# Designing a nanobody against a DUF1508 protein

The target is a DUF1508 domain-containing protein from Rhizocola hellebori.

Target sequence: MAGIGPTGWTLEGRWWNGAYGRIARRDMWLYTNGYVWRVEARQGDGDAAVWSKQFTSEQLARELAAQMMARSGDQWRDLTSLVQSPPTAGR

Starting nanobody, numbered sequentially along the chain like the target: DVQLVESGGGSVQAGGSLRLSCAASGKTFDIVIMGWFRQAPGKEREGVAAGSRSGGATYYADSVKGRFTVSLDNAENTVYLQMNSLKPEDTALYYCAAAVLDGGSSPSYDGYDYWGQGTQVTVSS

Modelled complex:
């Protein structure tokens, strides 16, 4: 299923640092195209990543995202389920 | 600014072992992942093994699983590659690479920001 990402990529993770506004807000996105795993950092409500890296290993990509979030010291919220359509989520 | 210097390459017979080292210097605090790549003549550079400084993630190419072990010494800012049961197809120039956190930096195409100059490994039949 296509997620909220570039054409041909599936969103596999999204985290938000809990802050608001164009300066303080940070989001981390994780995408895959089945072969490569890309981590993007975003600032504010902008459509473009301010930083990105990619690896052929999901584990390394997720580790980089985790370390980026840990270094910030913010209380990151996992928004992944909110941007994916769970098939039978309890309502 | 990170500098990476590999060592430990050389020639061995098939079945032998080598241990590669890569020492990082400079602004090493931001290093998150260190890894090894290799390139044989006429082939594209390929990832071999990598590990995070936190110890939370490792990667091995299928062709080296069970034979190679990556490890990191955070106090010395050094990554190692223990290569056992070497085969002639492991012959290549081996590169060390590091991925760093660099807040506000431009995107990177391949995840690794710094590269060593390489150390040659030659495995004879």
């Amino acid at each position: 299923m296509a997620g909220i990402g570039p054409t041909g990529w599936t969103l596999e993770g999204r985290w938000w640092n809990g802050a608001y506004g164009r300066i303080a807000r940070r989001d981390m996105w994780l995408y895959t195209n089945g072969y490569v795993w890309r981590v993007e950092a975003r600032q504010g409500d902008g459509d473009a990543a301010v930083w990105s890296k990619q690896f052929t290993s999901e584990q390394l990509a997720r580790e980089l995202a985790a370390q980026m979030m840990a270094r910030s010291g913010d209380q990151w919220r996992d928004l992944t389920s909110l941007v994916q359509s769970p098939p039978t989520a309890g309502r | 600014d990170v500098q990476l210097v590999e060592s430990g390459g050389g020639s061995v017979q098939a079945g032998g072992s080598l241990r590669l080292s890569c020492a990082a210097s400079g602004k090493t605090f931001d290093i998150v992942i260190m890894g090894w790549f290799r390139q044989a003549p006429g082939k594209e550079r390929e990832g071999v093994a990598a590990g995070s400084r936190s110890g939370g993630a490792t990667y091995y190419a299928d062709s080296v699983k069970g034979r190679f072990t990556v490890s990191l010494d955070n106090a010395e800012n050094t990554v190692y590659l223990q290569m056992n049961s070497l085969k002639p197809e492991d012959t290549a120039l081996y590169y060390c690479a590091a991925a760093v956190l660099d807040g506000g930096s431009s995107p990177s195409y391949d995840g690794y920001d710094y590269w060593g100059q390489g150390t040659q490994v030659t495995v004879s039949s």

Every structure and every effect on binding described here is predicted by computation, not measured.

## CDR1 and CDR3 against the target's strand and helix

What happens when the binder takes on Ser106Leu and Gly111Ala together?

Both lie in CDR3, where Ser106 has no lasting target contact and Gly111 hydrogen-bonds, backbone to backbone, with Gln54 in a target strand. The modelled interaction gets much weaker, and no reliable binding arrangement emerges. Even a methyl group at 111 might disturb the backbone pairing, but this trial cannot separate the changes.

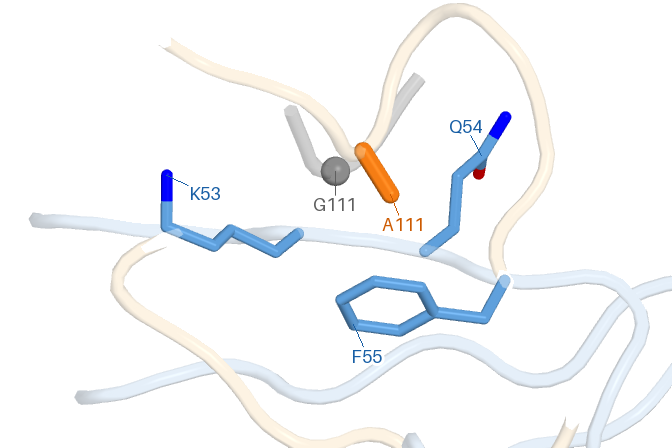
Gly111Ala overlaid on the earlier pose near target Lys53, Gln54 and Phe55, with the old side chain gray, the new one orange and target residues blue. Throughout, dashed lines are the polar contacts of just the one model drawn; the text follows the consensus of the predictions, so the two can differ.

How does Val32Lys fare in CDR1?

The binder's Val32 rests against Leu64 and Gln67 on the target's helix. The variant scores far below the working design, which is still the starting nanobody. Lysine only grazes those residues, and the binder's Phe29 and Asp30 lose target Arg71, although its Asp102 gains a salt bridge there. A long, charged side chain probably suits this partly hydrophobic patch less well than compact valine.

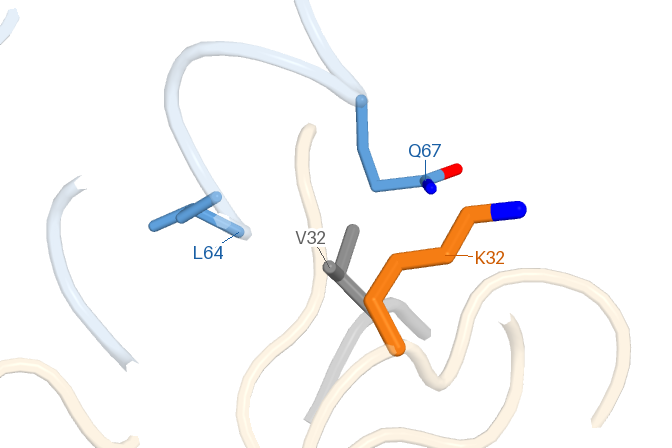
Val32Lys beside target Leu64 and Gln67.

What comes of pairing Ile33Leu with Asp113Gly?

Ile33 in CDR1 packs against target Phe55 and Leu60, while Asp113 in CDR3 forms a salt bridge with target Lys53. The pair is predicted to be strongly deleterious. Leucine keeps the old contacts and adds target Glu63, but glycine makes no steady contact, and the salt bridge from binder Asp30 to target Arg71 also disappears. Lost charge pairing is a plausible cause, though neither change is tested alone.

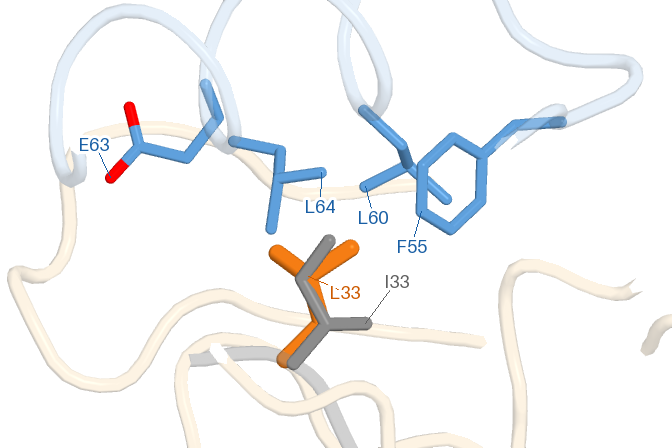
Ile33Leu among target Phe55, Leu60, Glu63 and Leu64.

What does Gly111Tyr do by itself?

This trial puts an aromatic ring on the binder glycine whose backbone pairs with target Gln54. The variant underperforms badly in silico and cannot be placed on the target with confidence. Glycine needs little room and allows unusual backbone angles, and either property could matter this close to the strand.

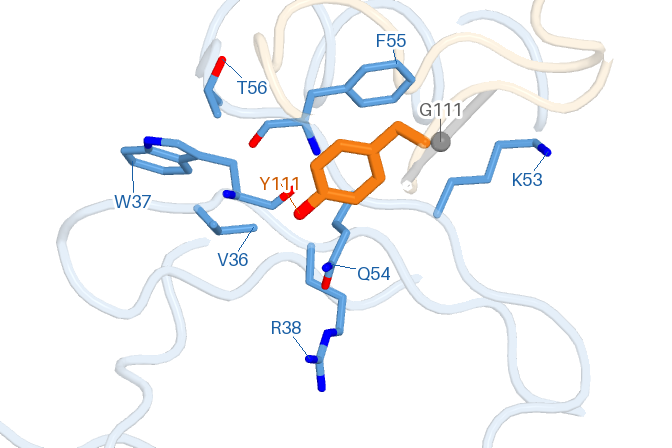
Gly111Tyr overlaid on the earlier pose, with target residues including Val36, Lys53, Gln54 and Phe55.

And Gly111Met, with a slimmer, more flexible side chain?

The binder again gives up the glycine bonded to target Gln54. The modelled interaction gets far weaker, with no dependable pose. Together with the tyrosine and alanine variants, this suggests that position 111 has trouble accommodating any side chain.

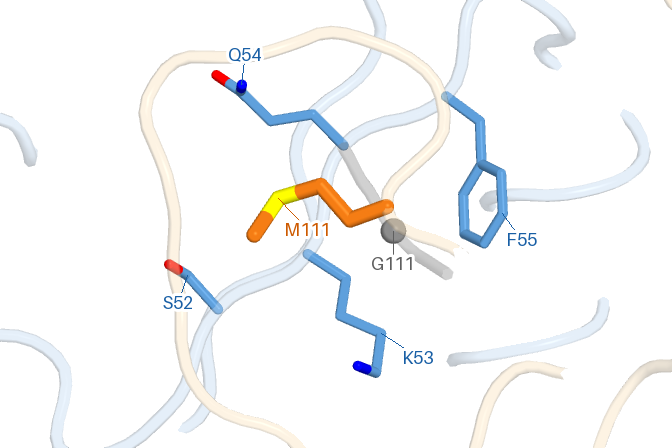
Gly111Met near target Ser52, Lys53, Gln54 and Phe55.

## The middle of CDR3 and the CDR2 loop

Where do Ser105Val and Tyr109Phe lead?

In the binder's CDR3, Ser105 brushes target Val50 and Trp51, and Tyr109 lightly touches target Gln54. This variant scores well below the working design, and its placement is uncertain. Each change removes a hydroxyl group, which might affect the loop's shape, but the faint original contacts do not explain so large a drop.

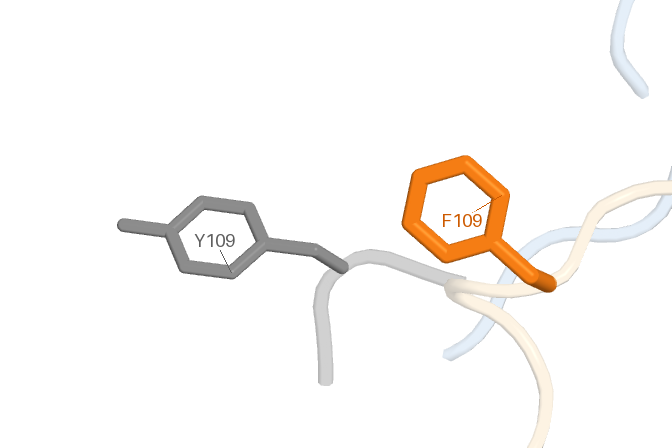
Tyr109Phe overlaid on the earlier pose, with no target residue near enough to draw.

What is the effect of Val100Ile with Ser106Thr?

Each adds a carbon to a CDR3 side chain: Val100 only skims target Lys53, and Ser106 has no regular partner. The combination is predicted to be deleterious. Isoleucine grazes target Lys53 and Leu64, and threonine grazes target Ser52. Binder Gly111 gains a hydrogen bond to Lys53, while binder Phe29 leaves target Arg71. The added bulk seems to buy little packing.

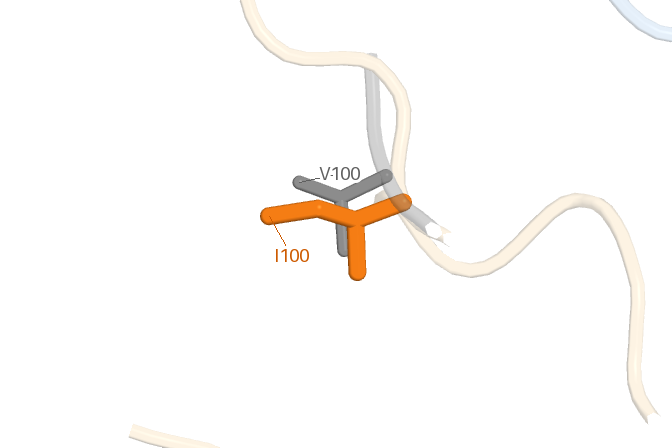
Val100Ile, with no target residue close enough to be shown.

How does the binder respond to Ser54Gln plus Ser105Val?

Its Ser54, in CDR2, hydrogen-bonds to Glu63 on the target's helix, and its Ser105 lightly contacts target Val50 and Trp51. The modelled interaction gets much weaker, leaving no trustworthy pose. Glutamine may be too long to reproduce serine's bond. However, Ser105Val also features in the trial with Tyr109Phe, so it could account for both results.

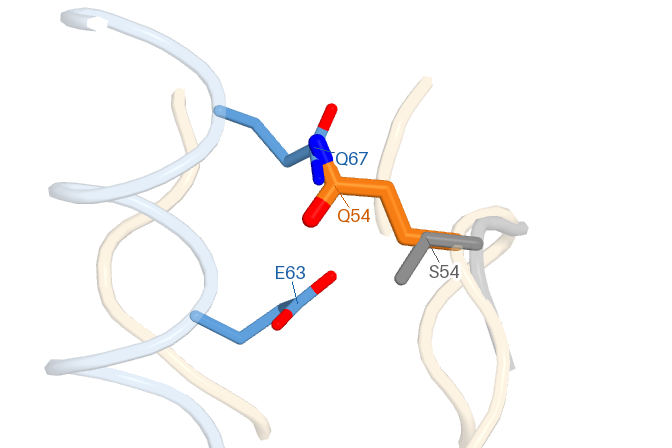
Ser54Gln overlaid on the earlier pose beside target Glu63 and Gln67.

What about Ser105Gly together with Pro107Leu?

Binder Ser105 sits at the fringe of target Val50 and Trp51, and Pro107 makes no consistent target contact. The pair underperforms by a wide margin in silico, and the complex is not confidently predicted. Adding a glycine and removing a proline both free the backbone, so CDR3 may become too loose to hold its shape.

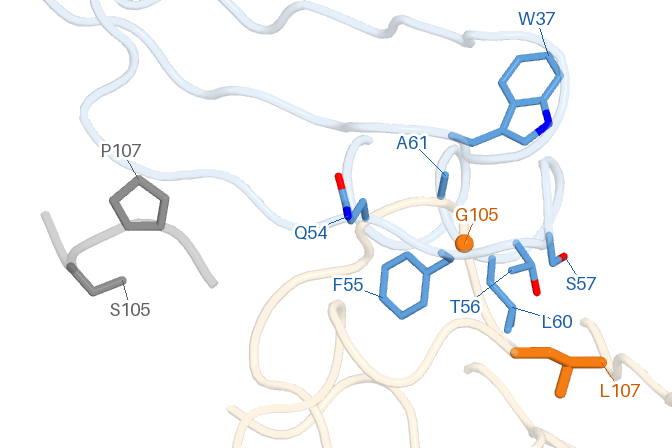
Ser105Gly and Pro107Leu overlaid on the earlier pose, with target residues including Trp37, Gln54, Phe55 and Leu60.

What follows from Gly56Arg in CDR2?

The binder's Gly56 uses its backbone to hydrogen-bond with target Gln59. The variant outperforms the starting nanobody in silico and becomes the working design. Arginine forms a salt bridge with target Glu63, and the backbone of binder Thr58 takes over the bond to Gln59. The backbones of binder Ser108 and Gly111 gain bonds to target Gln54 and Lys53 respectively, while binder Phe29 loses target Arg71. Placing a positive charge within reach of the helix's glutamate is the likely benefit.

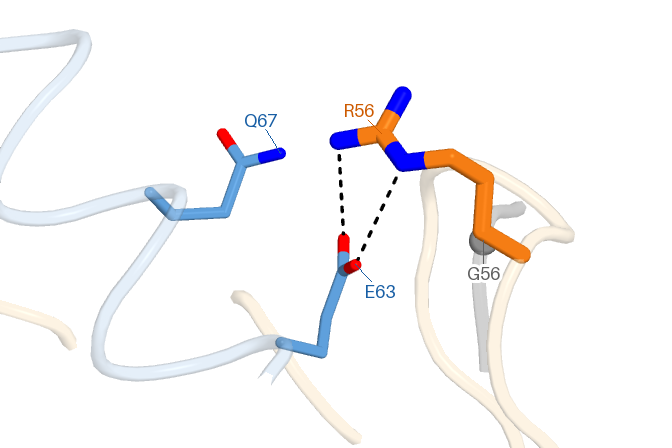
Gly56Arg next to target Glu63 and Gln67.

## Contacts around Trp51, Phe55 and the target's helix

With Arg56 in place, what do Leu101Val and Ser105Ile do?

Binder Leu101 packs against Gln67, Met68 and Arg71 of the target's helix, and Ser105 now hydrogen-bonds to the backbone of target Ser52. The changes are predicted to be severely deleterious, and no convincing pose remains. Valine may be too short to span the helix patch. Isoleucine lacks serine's hydroxyl and, like the valine tried at 105, branches close to the backbone. Either change could be responsible.

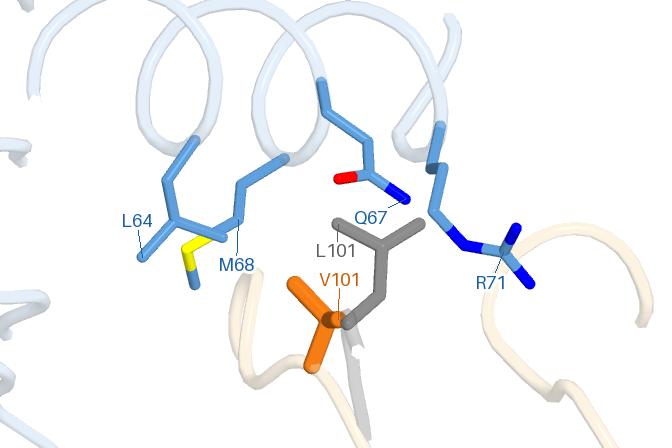
Leu101Val facing target Leu64, Gln67, Met68 and Arg71.

How does Ser105Gly behave alone?

It removes the binder side chain that bonds to the backbone of target Ser52. The change is predicted to be roughly neutral and is not kept. Glycine only brushes target Trp51 and Ser52, and binder Gly103, Gly104 and Ser106 lose hydrogen bonds to the strand, while binder Phe29 regains target Arg71. The hydroxyl thus appears dispensable. This casts suspicion on Pro107Leu in the earlier pairing, although that trial lacked Arg56.

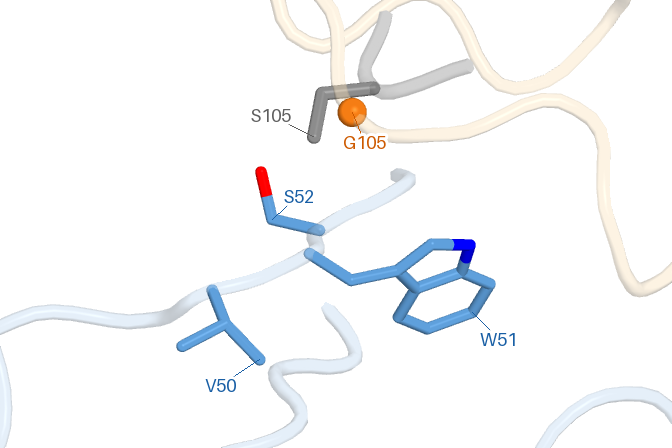
Ser105Gly alongside target Val50, Trp51 and Ser52.

What does Ala50Asp bring to CDR2?

The binder's Ala50 makes only glancing contact with target Leu60. The variant scores far below the working design. Aspartate does press against Leu60, but binder Ala57, Thr58 and Tyr59 lose contacts with target Glu63, Gln59 and Leu60 respectively. A carboxylate is costly to shield from water beside a leucine, and it probably unsettles the rest of CDR2.

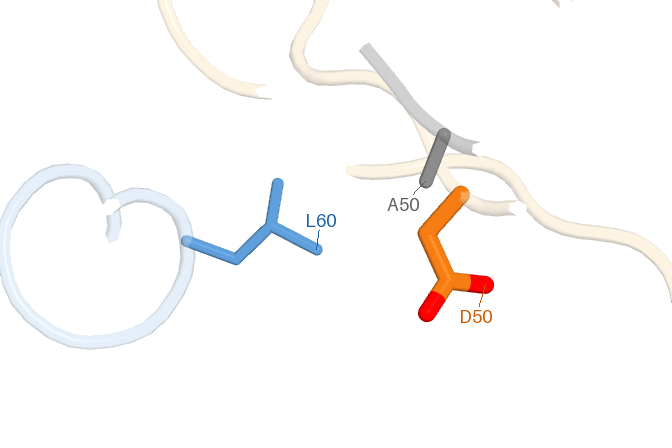
Ala50Asp beside target Leu60.

How does the same substitution play out in CDR3, as Ala99Asp?

Binder Ala99 lies against the ring of target Phe55. The modelled interaction gets weaker. Aspartate trades that contact for a salt bridge with target Lys53, and binder Ser105 settles against target Trp51, but binder Gly111 loses its backbone bonds to Lys53 and Gln54. The new charge pair apparently does not repay the lost nonpolar contact and strand pairing.

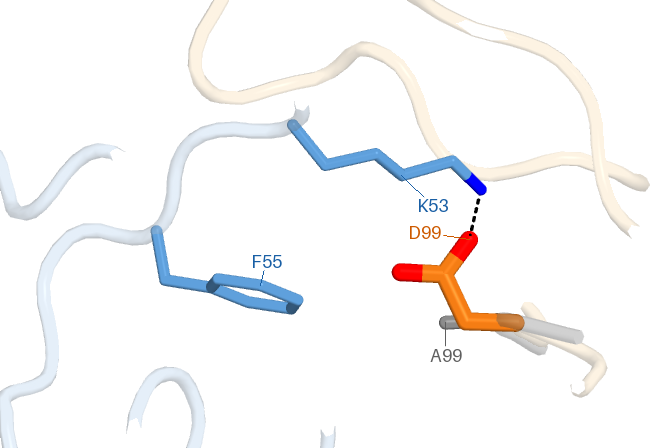
Ala99Asp with target Lys53 and Phe55.

What if Ala99Tyr and Gly104Tyr are introduced together?

In the working design, Ala99 touches target Phe55 and the backbone of Gly104 hydrogen-bonds to target Lys53. The variant underperforms heavily in silico. Tyr99 meets target Lys53 and Leu64 instead, and Tyr104 reaches target Arg26 and Met68. Binder Val32 loses Leu64, while Gly103 and Ser105 lose their bonds to target Trp51 and Ser52. The rings seem to push CDR3 out of position, though their separate effects are unknown.

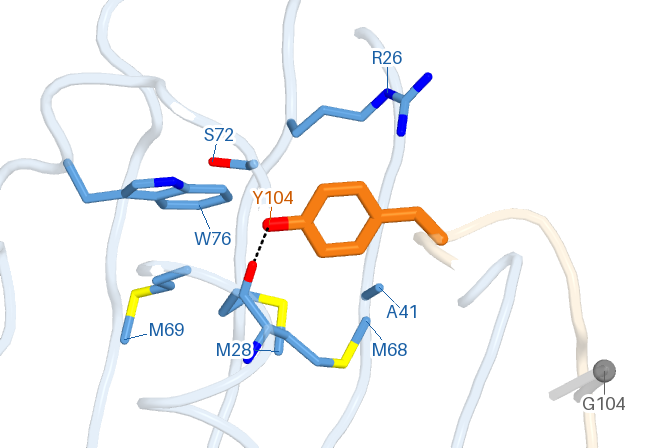
Gly104Tyr with the old binder overlaid on the new pose, near target residues including Arg26, Met28, Met68 and Trp76.

## The edges of the interface and the surroundings of Leu64 and Glu63

What is the result of Tyr109His?

In the working design, Tyr109 rests on Val36 in a target loop. The variant scores about level with that design, which stays in place. Histidine gives up Val36 and only skims target Gln54, so the tyrosine's contact probably contributes little.

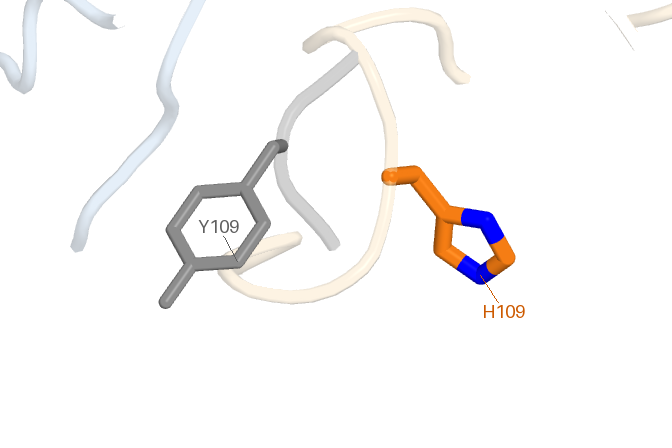
Tyr109His with the old binder overlaid on the new pose and no target residue within drawing range.

How do Asp30Asn and Ala99Val fare as a pair?

Binder Asp30 now makes only marginal contact with target Arg71, and Ala99 sits against target Phe55. The modelled interaction gets stronger, and both changes join the working design. Asparagine has no steady partner, whereas valine touches both Phe55 and target Leu64. Binder Ala50 and Ser105 gain packing against target Leu60 and Trp51, while binder Val32, Ile33 and Gly104 lose Leu64, Phe55 and Lys53 respectively. Valine plausibly fills the space between strand and helix without aspartate's charge or tyrosine's bulk, but no trial isolates it from Asp30Asn.

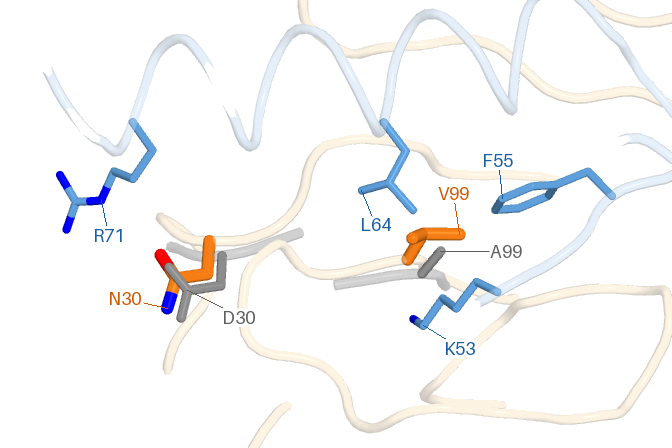
Ala99Val and Asp30Asn with target Lys53, Phe55, Leu64 and Arg71.

What does Ser52Asn do in CDR2?

The binder's Ser52 nestles against target Glu63. The variant scores below the working design and is set aside. Asparagine gains a hydrogen bond to Glu63, but binder Ser54 loses its own, Arg56 loses its salt bridge and Ala57 loses its packing there. The larger side chain seems to displace a more useful network around the glutamate.

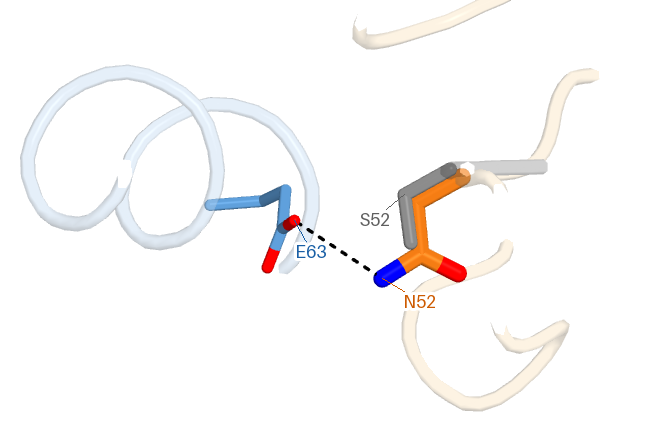
Ser52Asn beside target Glu63.

## The resulting interface

The best design overall carries Asp30Asn, Gly56Arg and Ala99Val. It outperforms the starting nanobody in silico, and its interface is predicted with confidence.

Final sequence: DVQLVESGGGSVQAGGSLRLSCAASGKTFNIVIMGWFRQAPGKEREGVAAGSRSGRATYYADSVKGRFTVSLDNAENTVYLQMNSLKPEDTALYYCAAVVLDGGSSPSYDGYDYWGQGTQVTVSS

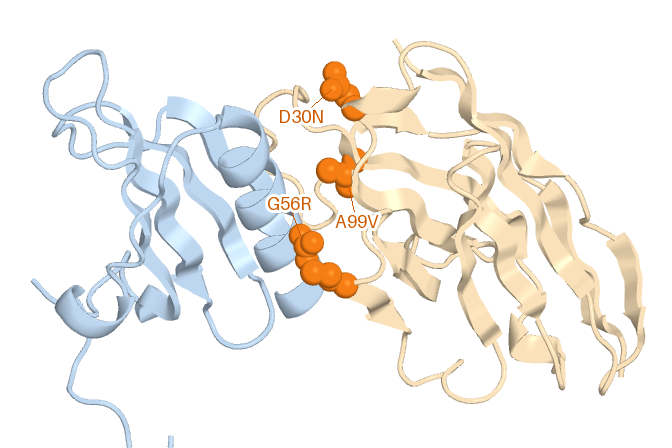
The whole final complex, with the target pale blue, the binder pale orange and the side chains that differ from the start as orange spheres.

Around the target's Glu63, the predictions favor a positive arginine at binder position 56, supported by small serines at 52 and 54. Arginine is the only gain traced to a single change.

Across the target's Phe55, Leu60, Leu64 and Met68, they favor nonpolar side chains of modest size, represented by the binder's Ile33, Ala50, Val99 and Leu101, with Val32 and Tyr112 alongside. Charges at binder positions 32, 50 and 99 are all predicted to weaken binding, even when a new salt bridge forms.

Along the target's strand from Trp51 to Gln54, they favor a CDR3 that can pair through its backbone, above all with glycine at 111. Keeping binder Pro107, and Asp113 opposite target Lys53, also looks prudent, though that evidence comes from paired changes. Glycine at 105 and histidine at 109 are tolerated. The predictions argue against side chains at 111 and, less certainly, branched ones at 105 or large rings at 99 and 104. Above all, they disfavor gaining a contact at the cost of the neighboring ones.